The target is a protein of the Ead/Ea22-like family, or possibly one domain of it. The site is a helical surface rich in charged side chains, running from Glu4 to Glu15 and from Asp65 to Glu76. The binder is a 126-residue nanobody that meets it mainly through CDR3, with help from CDR1 and its N-terminus.

Target sequence: MMTEKELQEIRDRVEKATSGPWKERARNGDFMLIERGLIIAGTKSDLDFIINAREDIPNLLSEIDRLKKALIEIKEILS

Starting nanobody: QVQLVESGGGLVQAGDSLRLSCAASGRTDLLSASGWFRQALGKEREFVAVINLNDGDTYYTDSVKGRFTISRDNAKNTVYLQMNSLKPEDTAVYYCARAFGYYPRRAYRLDKYDYWGQGTQVTVSS

Predicted starting complex, target first:
């Protein structure tokens, strides 16, 4: 199970990385150029995973916060 | 219910110090960050300071660096804002807030905070 420390390390990486959204500017086989000048090598599927993760990870962090808020509300009802 | 109650505001002279307190009650164990905001008359609510309740890391807006200190006492479930060298520009209603995650570079965003106090007035005369 992920600890709060491990979760905060993910938040820190999201905050420090180049802001999104990341947009593909060009693709040449296994290479993708992202709008901010980042060049990534990999399979098409790996490159698509990486470019979408820039938004998917913050979205998942927001869902975790929403679920934590719901848990507080449930615990208040049960007490 | 998570409830936040600010105290310690008042009328002081420029150069004076004040300490604000924010007492939290309810189920707060999942709320990992606490911030202070302020709103001057006729202005938008603006970020002042934030603290990571787990490790004590802090971040401040530029205009208060070196003068204000945010701190926590987790045993009392209370966060403080020590305000030194107060200026008339610091006059505002001060609000505390709690968030599920610590985002120092996004701390200015009001939507990062899920719970808010009702505010305490700080007035600094020249």
């Amino acid at each position: 199970m992920m600890t709060e420390k491990e979760l905060q390390e993910i938040r820190d990486r999201v905050e420090k990385a180049t802001s999104g959204p990341w947009k593909e500017r060009a693709r040449n086989g296994d290479f993708m150029l992202i709008e901010r000048g980042l060049i990534i090598a990999g399979t098409k599927s790996d490159l698509d995973f990486i470019i979408n993760a820039r938004e998917d990870i913050p979205n998942l962090l927001s869902e975790i916060d929403r679920l934590k808020k719901a848990l507080i509300e449930i615990k208040e009802i049960l007490s | 219910q998570v409830q936040l109650v600010e105290s310690g505001g008042g009328l002081v002279q420029a150069g004076d110090s004040l300490r604000l307190s924010c007492a939290a009650s309810g189920r707060t164990d999942l709320l990992s960050a606490s911030g202070w905001f302020r709103q001057a008359l006729g202005k938008e609510r603006e970020f002042v300071a934030v603290i990571n309740l787990n490790d004590g890391d802090t971040y401040y807006t530029d205009s208060v660096k070196g003068r204000f200190t945010i701190s926590r006492d987790n045993a009392k479930n209370t966060v403080y804002l020590q305000m030194n060298s107060l200026k008339p520009e610091d006059t505002a209603v001060y609000y505390c807030a709690r968030a599920f995650g610590y985002y120092p570079r996004r701390a200015y965003r009001l939507d990062k905070y899920d719970y808010w106090g009702q505010g305490t007035q700080v007035t600094v005369s020249s």

Residues are numbered sequentially along each chain, not by an antibody scheme. Every structure and outcome here is a computed prediction, with no assay behind it. Each round alters the parent sequence, meaning the best design so far, and is judged against it.

## Round 1: Y102W

The binder's Tyr102, in CDR3, hydrogen-bonds through its backbone to target Gln8. With tryptophan here, the model finds the nanobody far less likely to bind, and the change is dropped. No reliable pose emerges. A backbone bond needs no particular side chain, so the larger ring may simply not fit.

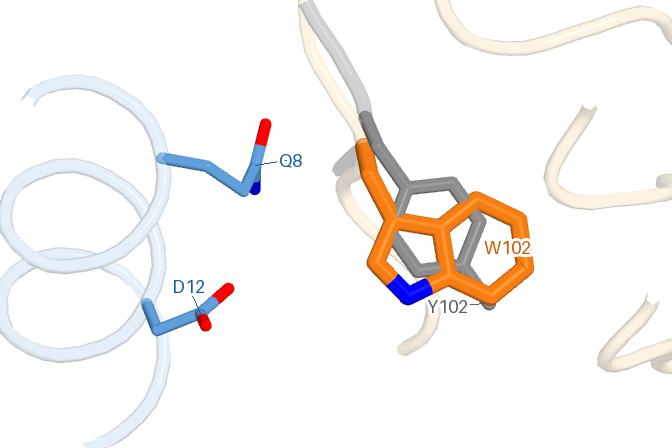
Y102W beside Gln8 and Asp12, with the old side chain gray, the new one orange and target residues blue. Each close-up shows one of several predicted models, with close polar atoms joined by dashes; the description keeps to bonds found in a majority of the models.

## Round 2: Y103W

Next along the loop, Tyr103 lies against target Arg11 and Glu15. Tryptophan makes binding more likely, by the model, and this variant becomes the parent sequence. Trp103 keeps both contacts and adds target Val14 and Leu61. The broader ring probably buries a hydrophobic patch that tyrosine leaves uncovered.

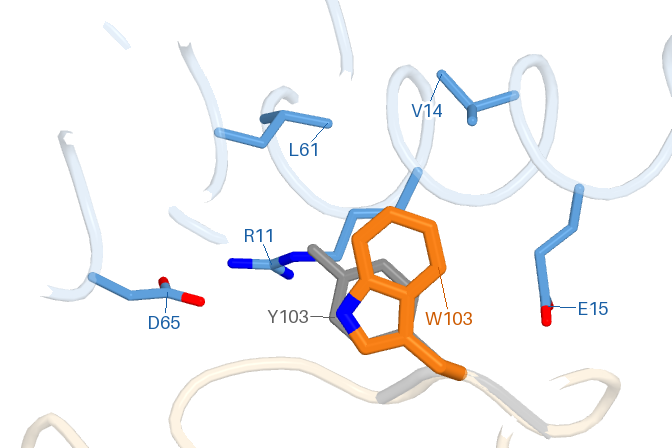
Y103W with target Arg11, Val14, Glu15, Leu61 and Asp65.

## Round 3: N52F and D114A

The binder's Asn52, in CDR2, only grazes target Gln8, while Asp114, in CDR3, forms a salt bridge with target Lys69. The double variant is predicted to be far less likely to bind and is set aside. The model cannot place it with confidence. Losing the salt bridge could be responsible, as could the bulk of phenylalanine, and this round cannot separate them.

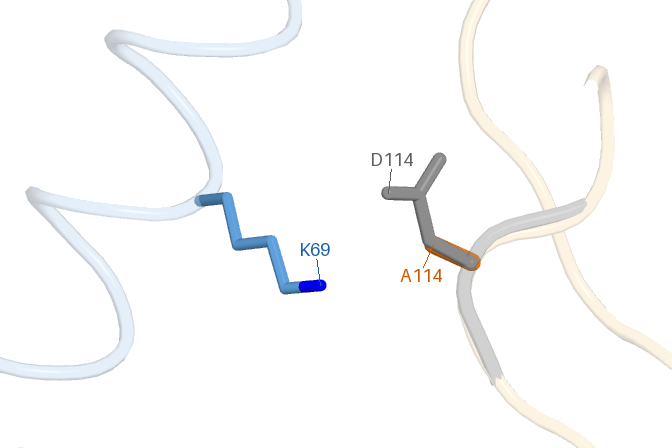
D114A overlaid on the parent's pose, with target Lys69.

## Round 4: Y102I

Isoleucine now replaces Tyr102, the binder residue whose backbone bonds to target Gln8. Binding becomes less likely in the model, so tyrosine stays.

The backbone bond survives, and binder Leu31 picks up target Ile72. However, the binder's Ser32 loses its bond to Glu4, Pro104 comes off Glu15, and Arg106 no longer sits near Arg54. Taken with round 1, this suggests that tyrosine's shape helps seat the nanobody in a way that neither a larger ring nor a branched side chain reproduces.

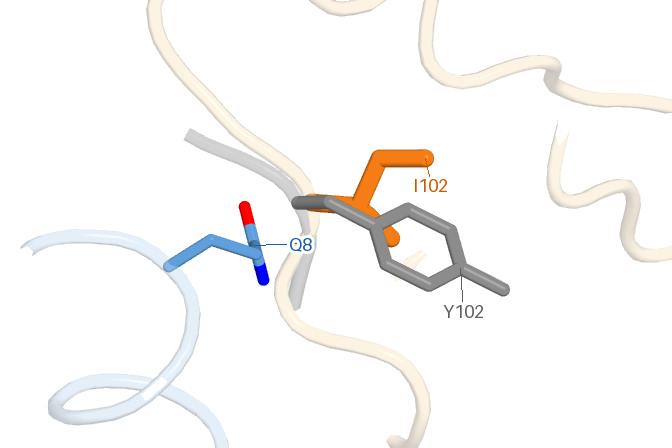
Y102I next to target Gln8.

## Round 5: F100A

Phe100 of CDR3 nestles among target Asp65, Lys68, Lys69 and Ile72. Cut back to alanine, it leaves a nanobody that the model rates far less likely to bind, and the parent stands. There is no dependable pose. The ring presumably anchors the loop against Ile72 and the hydrocarbon stems of the lysines, which a methyl group cannot span.

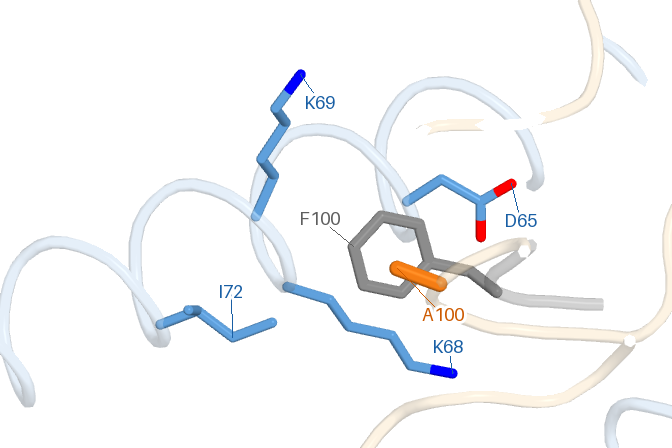
F100A laid onto the parent's pose, among target Asp65, Lys68, Lys69 and Ile72.

## Round 6: G101Q and P104N

In CDR3, Gly101 brushes target Gln8 and Arg11, and Pro104 rests on target Glu15. Replacing both makes predicted binding far less likely, and neither change is kept. The complex is too uncertain to read contacts from. Glycine permits unusual backbone angles and proline restricts them, so either change could disturb the loop's shape.

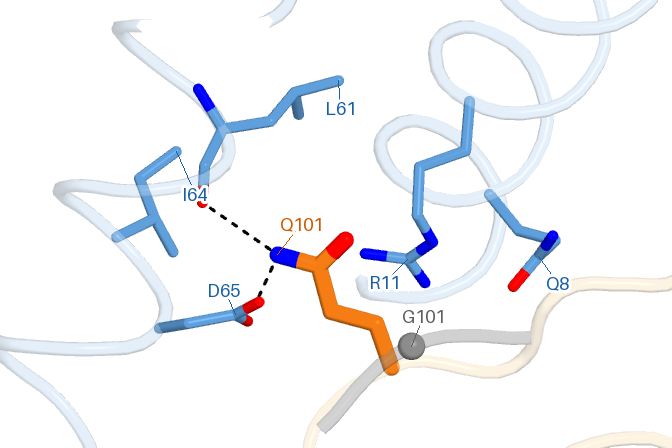
G101Q with target Gln8, Arg11, Leu61, Ile64 and Asp65.

## Round 7: R105E

The binder's Arg105 lies along target Glu15 and Lys16, bonding to Glu15 through its own backbone and also to that residue's backbone. With the charge reversed, the nanobody is about as likely to bind as before, by the model, and arginine is retained. Glu105 keeps its backbone bond and its packing on Glu15, despite their like charges. The main chain seems to do the work here.

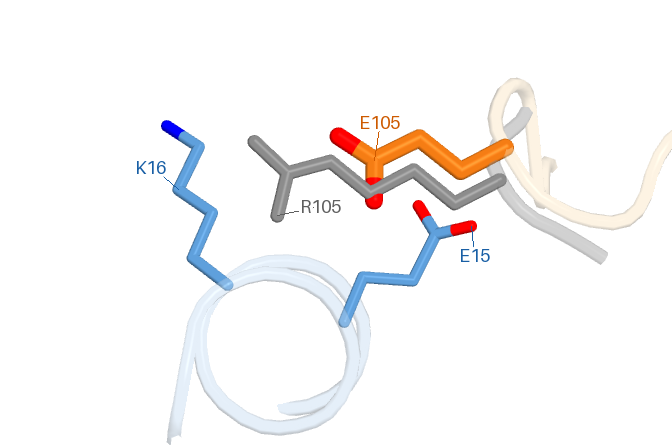
R105E alongside target Glu15 and Lys16.

## Round 8: W103D

Aspartate takes the place of the binder's Trp103, which covers target Arg11, Val14, Glu15 and Leu61. The model judges this far less likely to bind, so tryptophan remains. No trustworthy pose is found. Aspartate might pair with Arg11, but it would probably leave the hydrophobic patch bare and bring negative charge near Glu15.

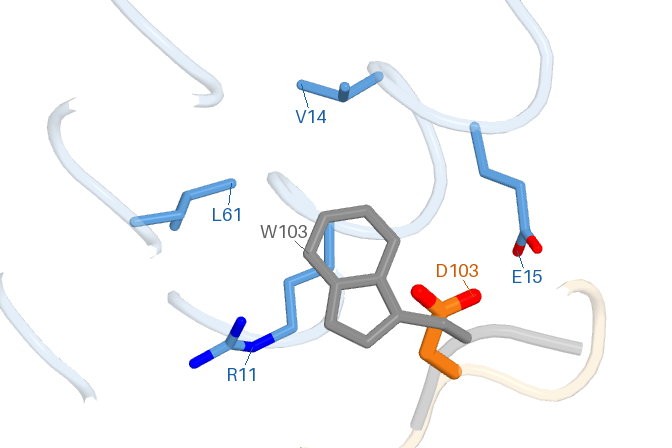
W103D facing target Arg11, Val14, Glu15 and Leu61.

## Round 9: F100Y and Y108M

Phe100 contacts target Asp65, Lys68, Lys69 and Ile72, whereas Tyr108, also in CDR3, has no consistent contact with the target. Together these changes leave the nanobody far less likely to bind in the prediction, and both are discarded. The model settles on no clear arrangement. Position 100 is the natural suspect, though Tyr108 could be supporting the loop from within.

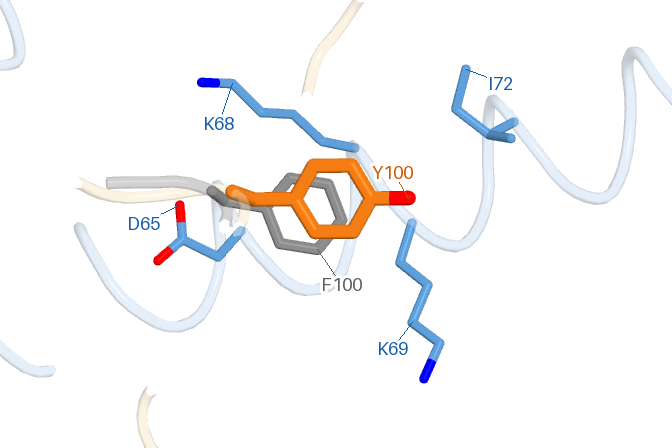
F100Y with target Asp65, Lys68, Lys69 and Ile72.

## Round 10: S32E

Ser32, in CDR1, hydrogen-bonds to target Glu4. By the model, glutamate here is less likely to bind, and the parent is unchanged. Glu32 still touches Glu4, but the hydrogen bond is gone and two carboxylates sit close together. Trading a donor for a repelling charge probably explains the decline.

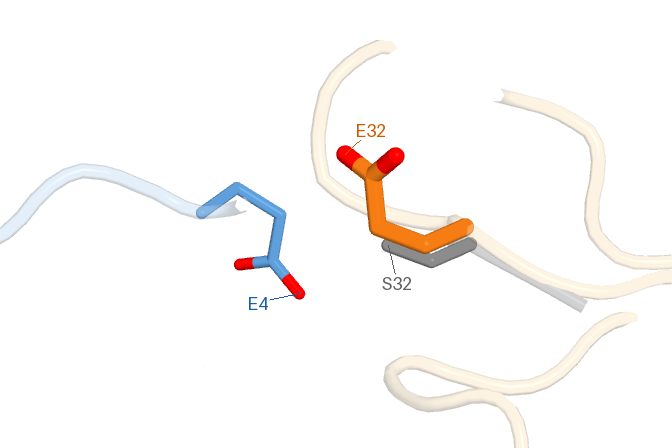
S32E next to target Glu4.

## Round 11: P104H

This time the binder's Pro104, which rests on target Glu15, is changed alone. Predicted binding is far less likely with histidine, so proline is kept. The variant has no well-defined pose. Both variants lacking this proline fare badly, consistent with its ring holding the neighbouring Trp103 and the following backbone in position.

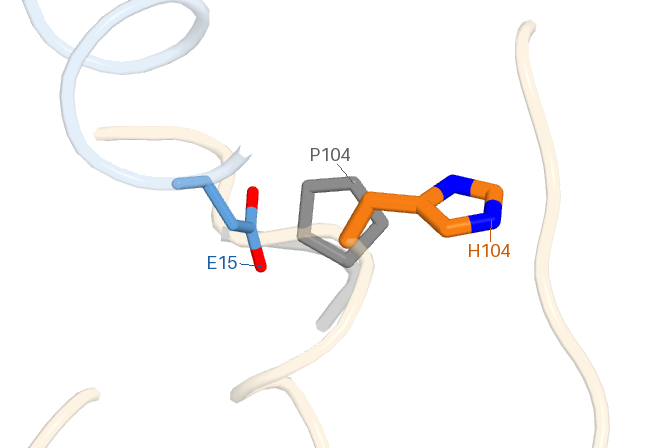
P104H beside target Glu15.

## Round 12: F100Y

Tyrosine alone now replaces the binder's Phe100, amid target Asp65, Lys68, Lys69 and Ile72. The model finds the variant far less likely to bind, and it is not carried forward. Again the pose is uncertain, so F100Y is enough to account for round 9. The extra hydroxyl may lack room, or be buried without a good partner.

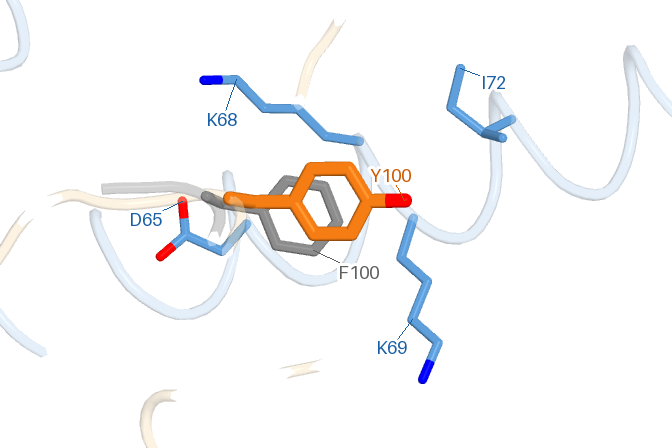
The single change F100Y among target Asp65, Lys68, Lys69 and Ile72.

## Round 13: F100D

Aspartate is tried at the same binder position, where the phenyl ring meets target Asp65, Lys68, Lys69 and Ile72. This too is far less likely to bind, according to the model, and Phe100 stays. No convincing complex forms, despite two lysines to pair with. Judging from all three replacements, the spot seems to need a closely fitting nonpolar ring.

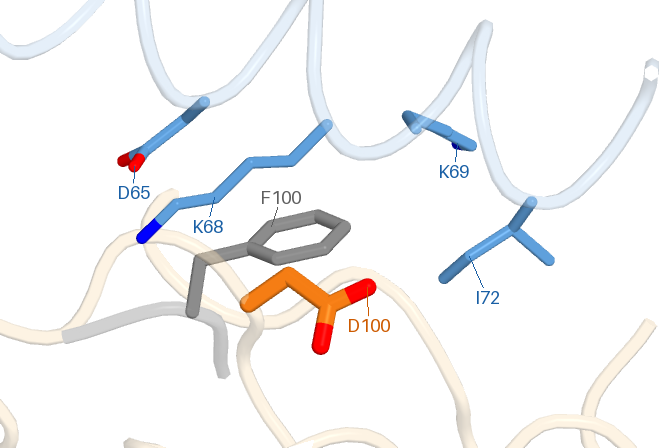
F100D overlaid on the parent's pose, with target Asp65, Lys68, Lys69 and Ile72.

## Round 14: R106L and R109I

Arg106 of CDR3 bonds through its backbone to target Glu15, with its positive charge close to target Arg54. The binder's Arg109 makes no lasting contact. The pair of changes gives a nanobody more likely to bind, by the model, and it becomes the parent sequence.

Leu106 keeps the backbone bond and packs against Glu15, while Ile109 stays off the target. Binder Arg105 loses its bond to the Glu15 backbone. Relief of repulsion from Arg54 is a plausible reason for the gain, but neither change is tested alone.

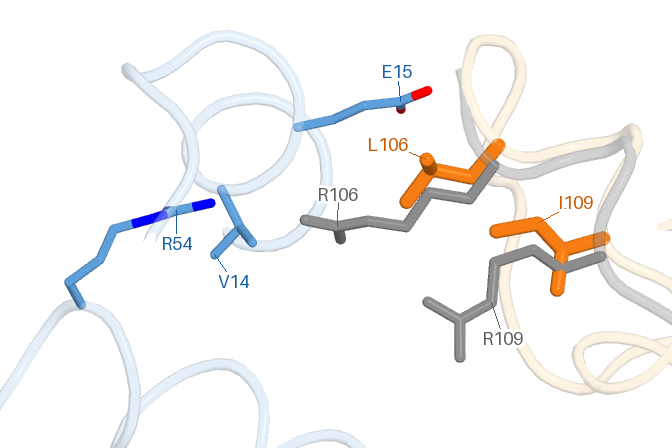
R106L and R109I, with target Val14, Glu15 and Arg54.

## Round 15: W103Y

The binder's Trp103, spanning target Arg11, Val14, Glu15 and Leu61, reverts to tyrosine in the new parent. The modelled nanobody is less likely to bind, so the reversal is dropped. Tyr103 touches only Arg11, supporting the idea that tryptophan's reach to Val14 and Leu61 matters.

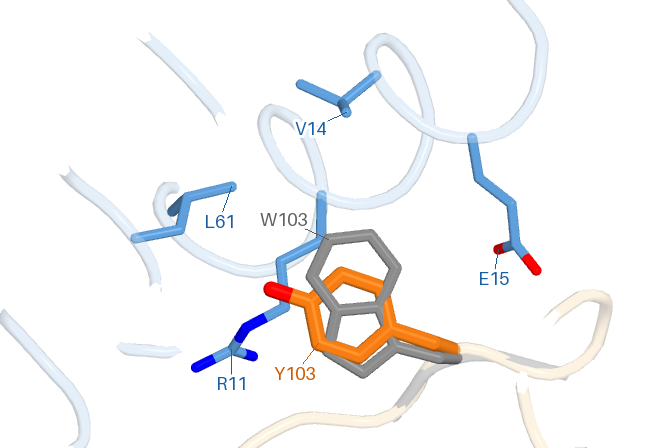
W103Y with target Arg11, Val14, Glu15 and Leu61.

## Round 16: R105Y

The binder's Arg105 now packs on target Glu15 and bonds to it through the backbone. Tyrosine leaves the predicted likelihood of binding essentially level, and the parent keeps arginine. Tyr105 makes the same two contacts. Positive, negative and aromatic side chains all serve here, as expected of a mainly backbone interaction.

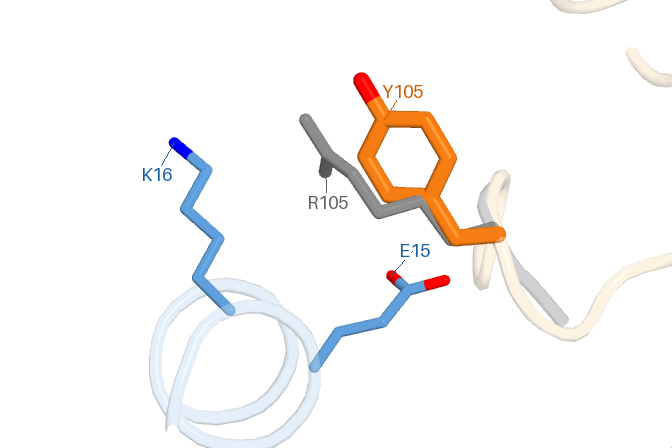
R105Y alongside target Glu15 and Lys16.

## Round 17: R27W

Arg27, in CDR1, leans on target Lys75. With tryptophan the model considers binding more likely, and the change is adopted.

Trp27 contacts target Leu71 and Ile72 as well as Lys75. Elsewhere, binder Gln1 gains packing on Glu76, and Tyr102 loses its packing on Gln8 while keeping the backbone bond. The ring probably helps by covering a second hydrophobic patch, without placing a positive charge beside the lysine.

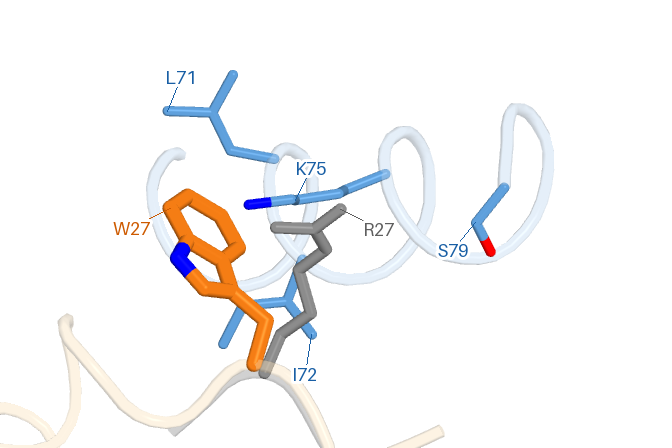
R27W with target Leu71, Ile72, Lys75 and Ser79.

## What the target wants

The best design overall carries R27W, Y103W, R106L and R109I. By the model it is far more likely to bind than the starting nanobody, and its interface is predicted with confidence.

Final nanobody: QVQLVESGGGLVQAGDSLRLSCAASGWTDLLSASGWFRQALGKEREFVAVINLNDGDTYYTDSVKGRFTISRDNAKNTVYLQMNSLKPEDTAVYYCARAFGYWPRLAYILDKYDYWGQGTQVTVSS

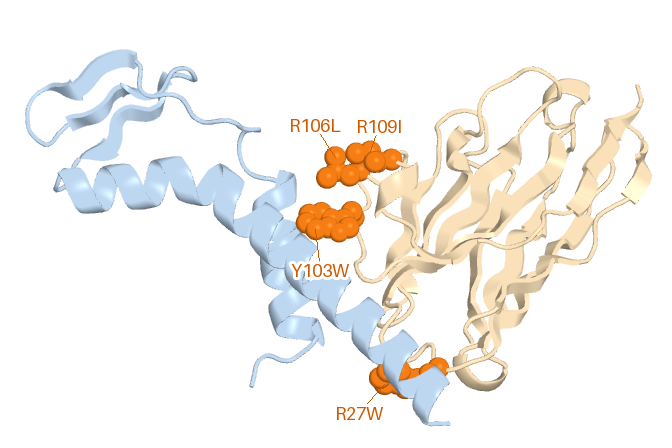
The final complex, with the target pale blue, the binder pale orange and side chains that differ from the start as orange spheres.

Although the site is heavily charged, the predictions favor aromatic rings on its nonpolar patches. The binder's Trp103 covers target Val14 and Leu61, Trp27 covers Leu71 and Ile72, and Phe100 sits between Ile72 and the stems of Lys68 and Lys69. Within CDR3 they also favor keeping Tyr102 and Pro104, probably to present the backbone to target Gln8 and Glu15. Binder position 105 is tolerant, and leucine at 106 is favored in combination with isoleucine at 109.

Around the edges, the favored design keeps binder Ser32 as a donor to Glu4, the Val2 backbone bond to Glu76, and the Asp114 salt bridge to Lys69, though the separate worth of the last two is untested. The predictions argue against shrinking or adding polarity to Phe100, putting a smaller residue at 103, replacing Tyr102 or Pro104, and setting an acid opposite target Glu4.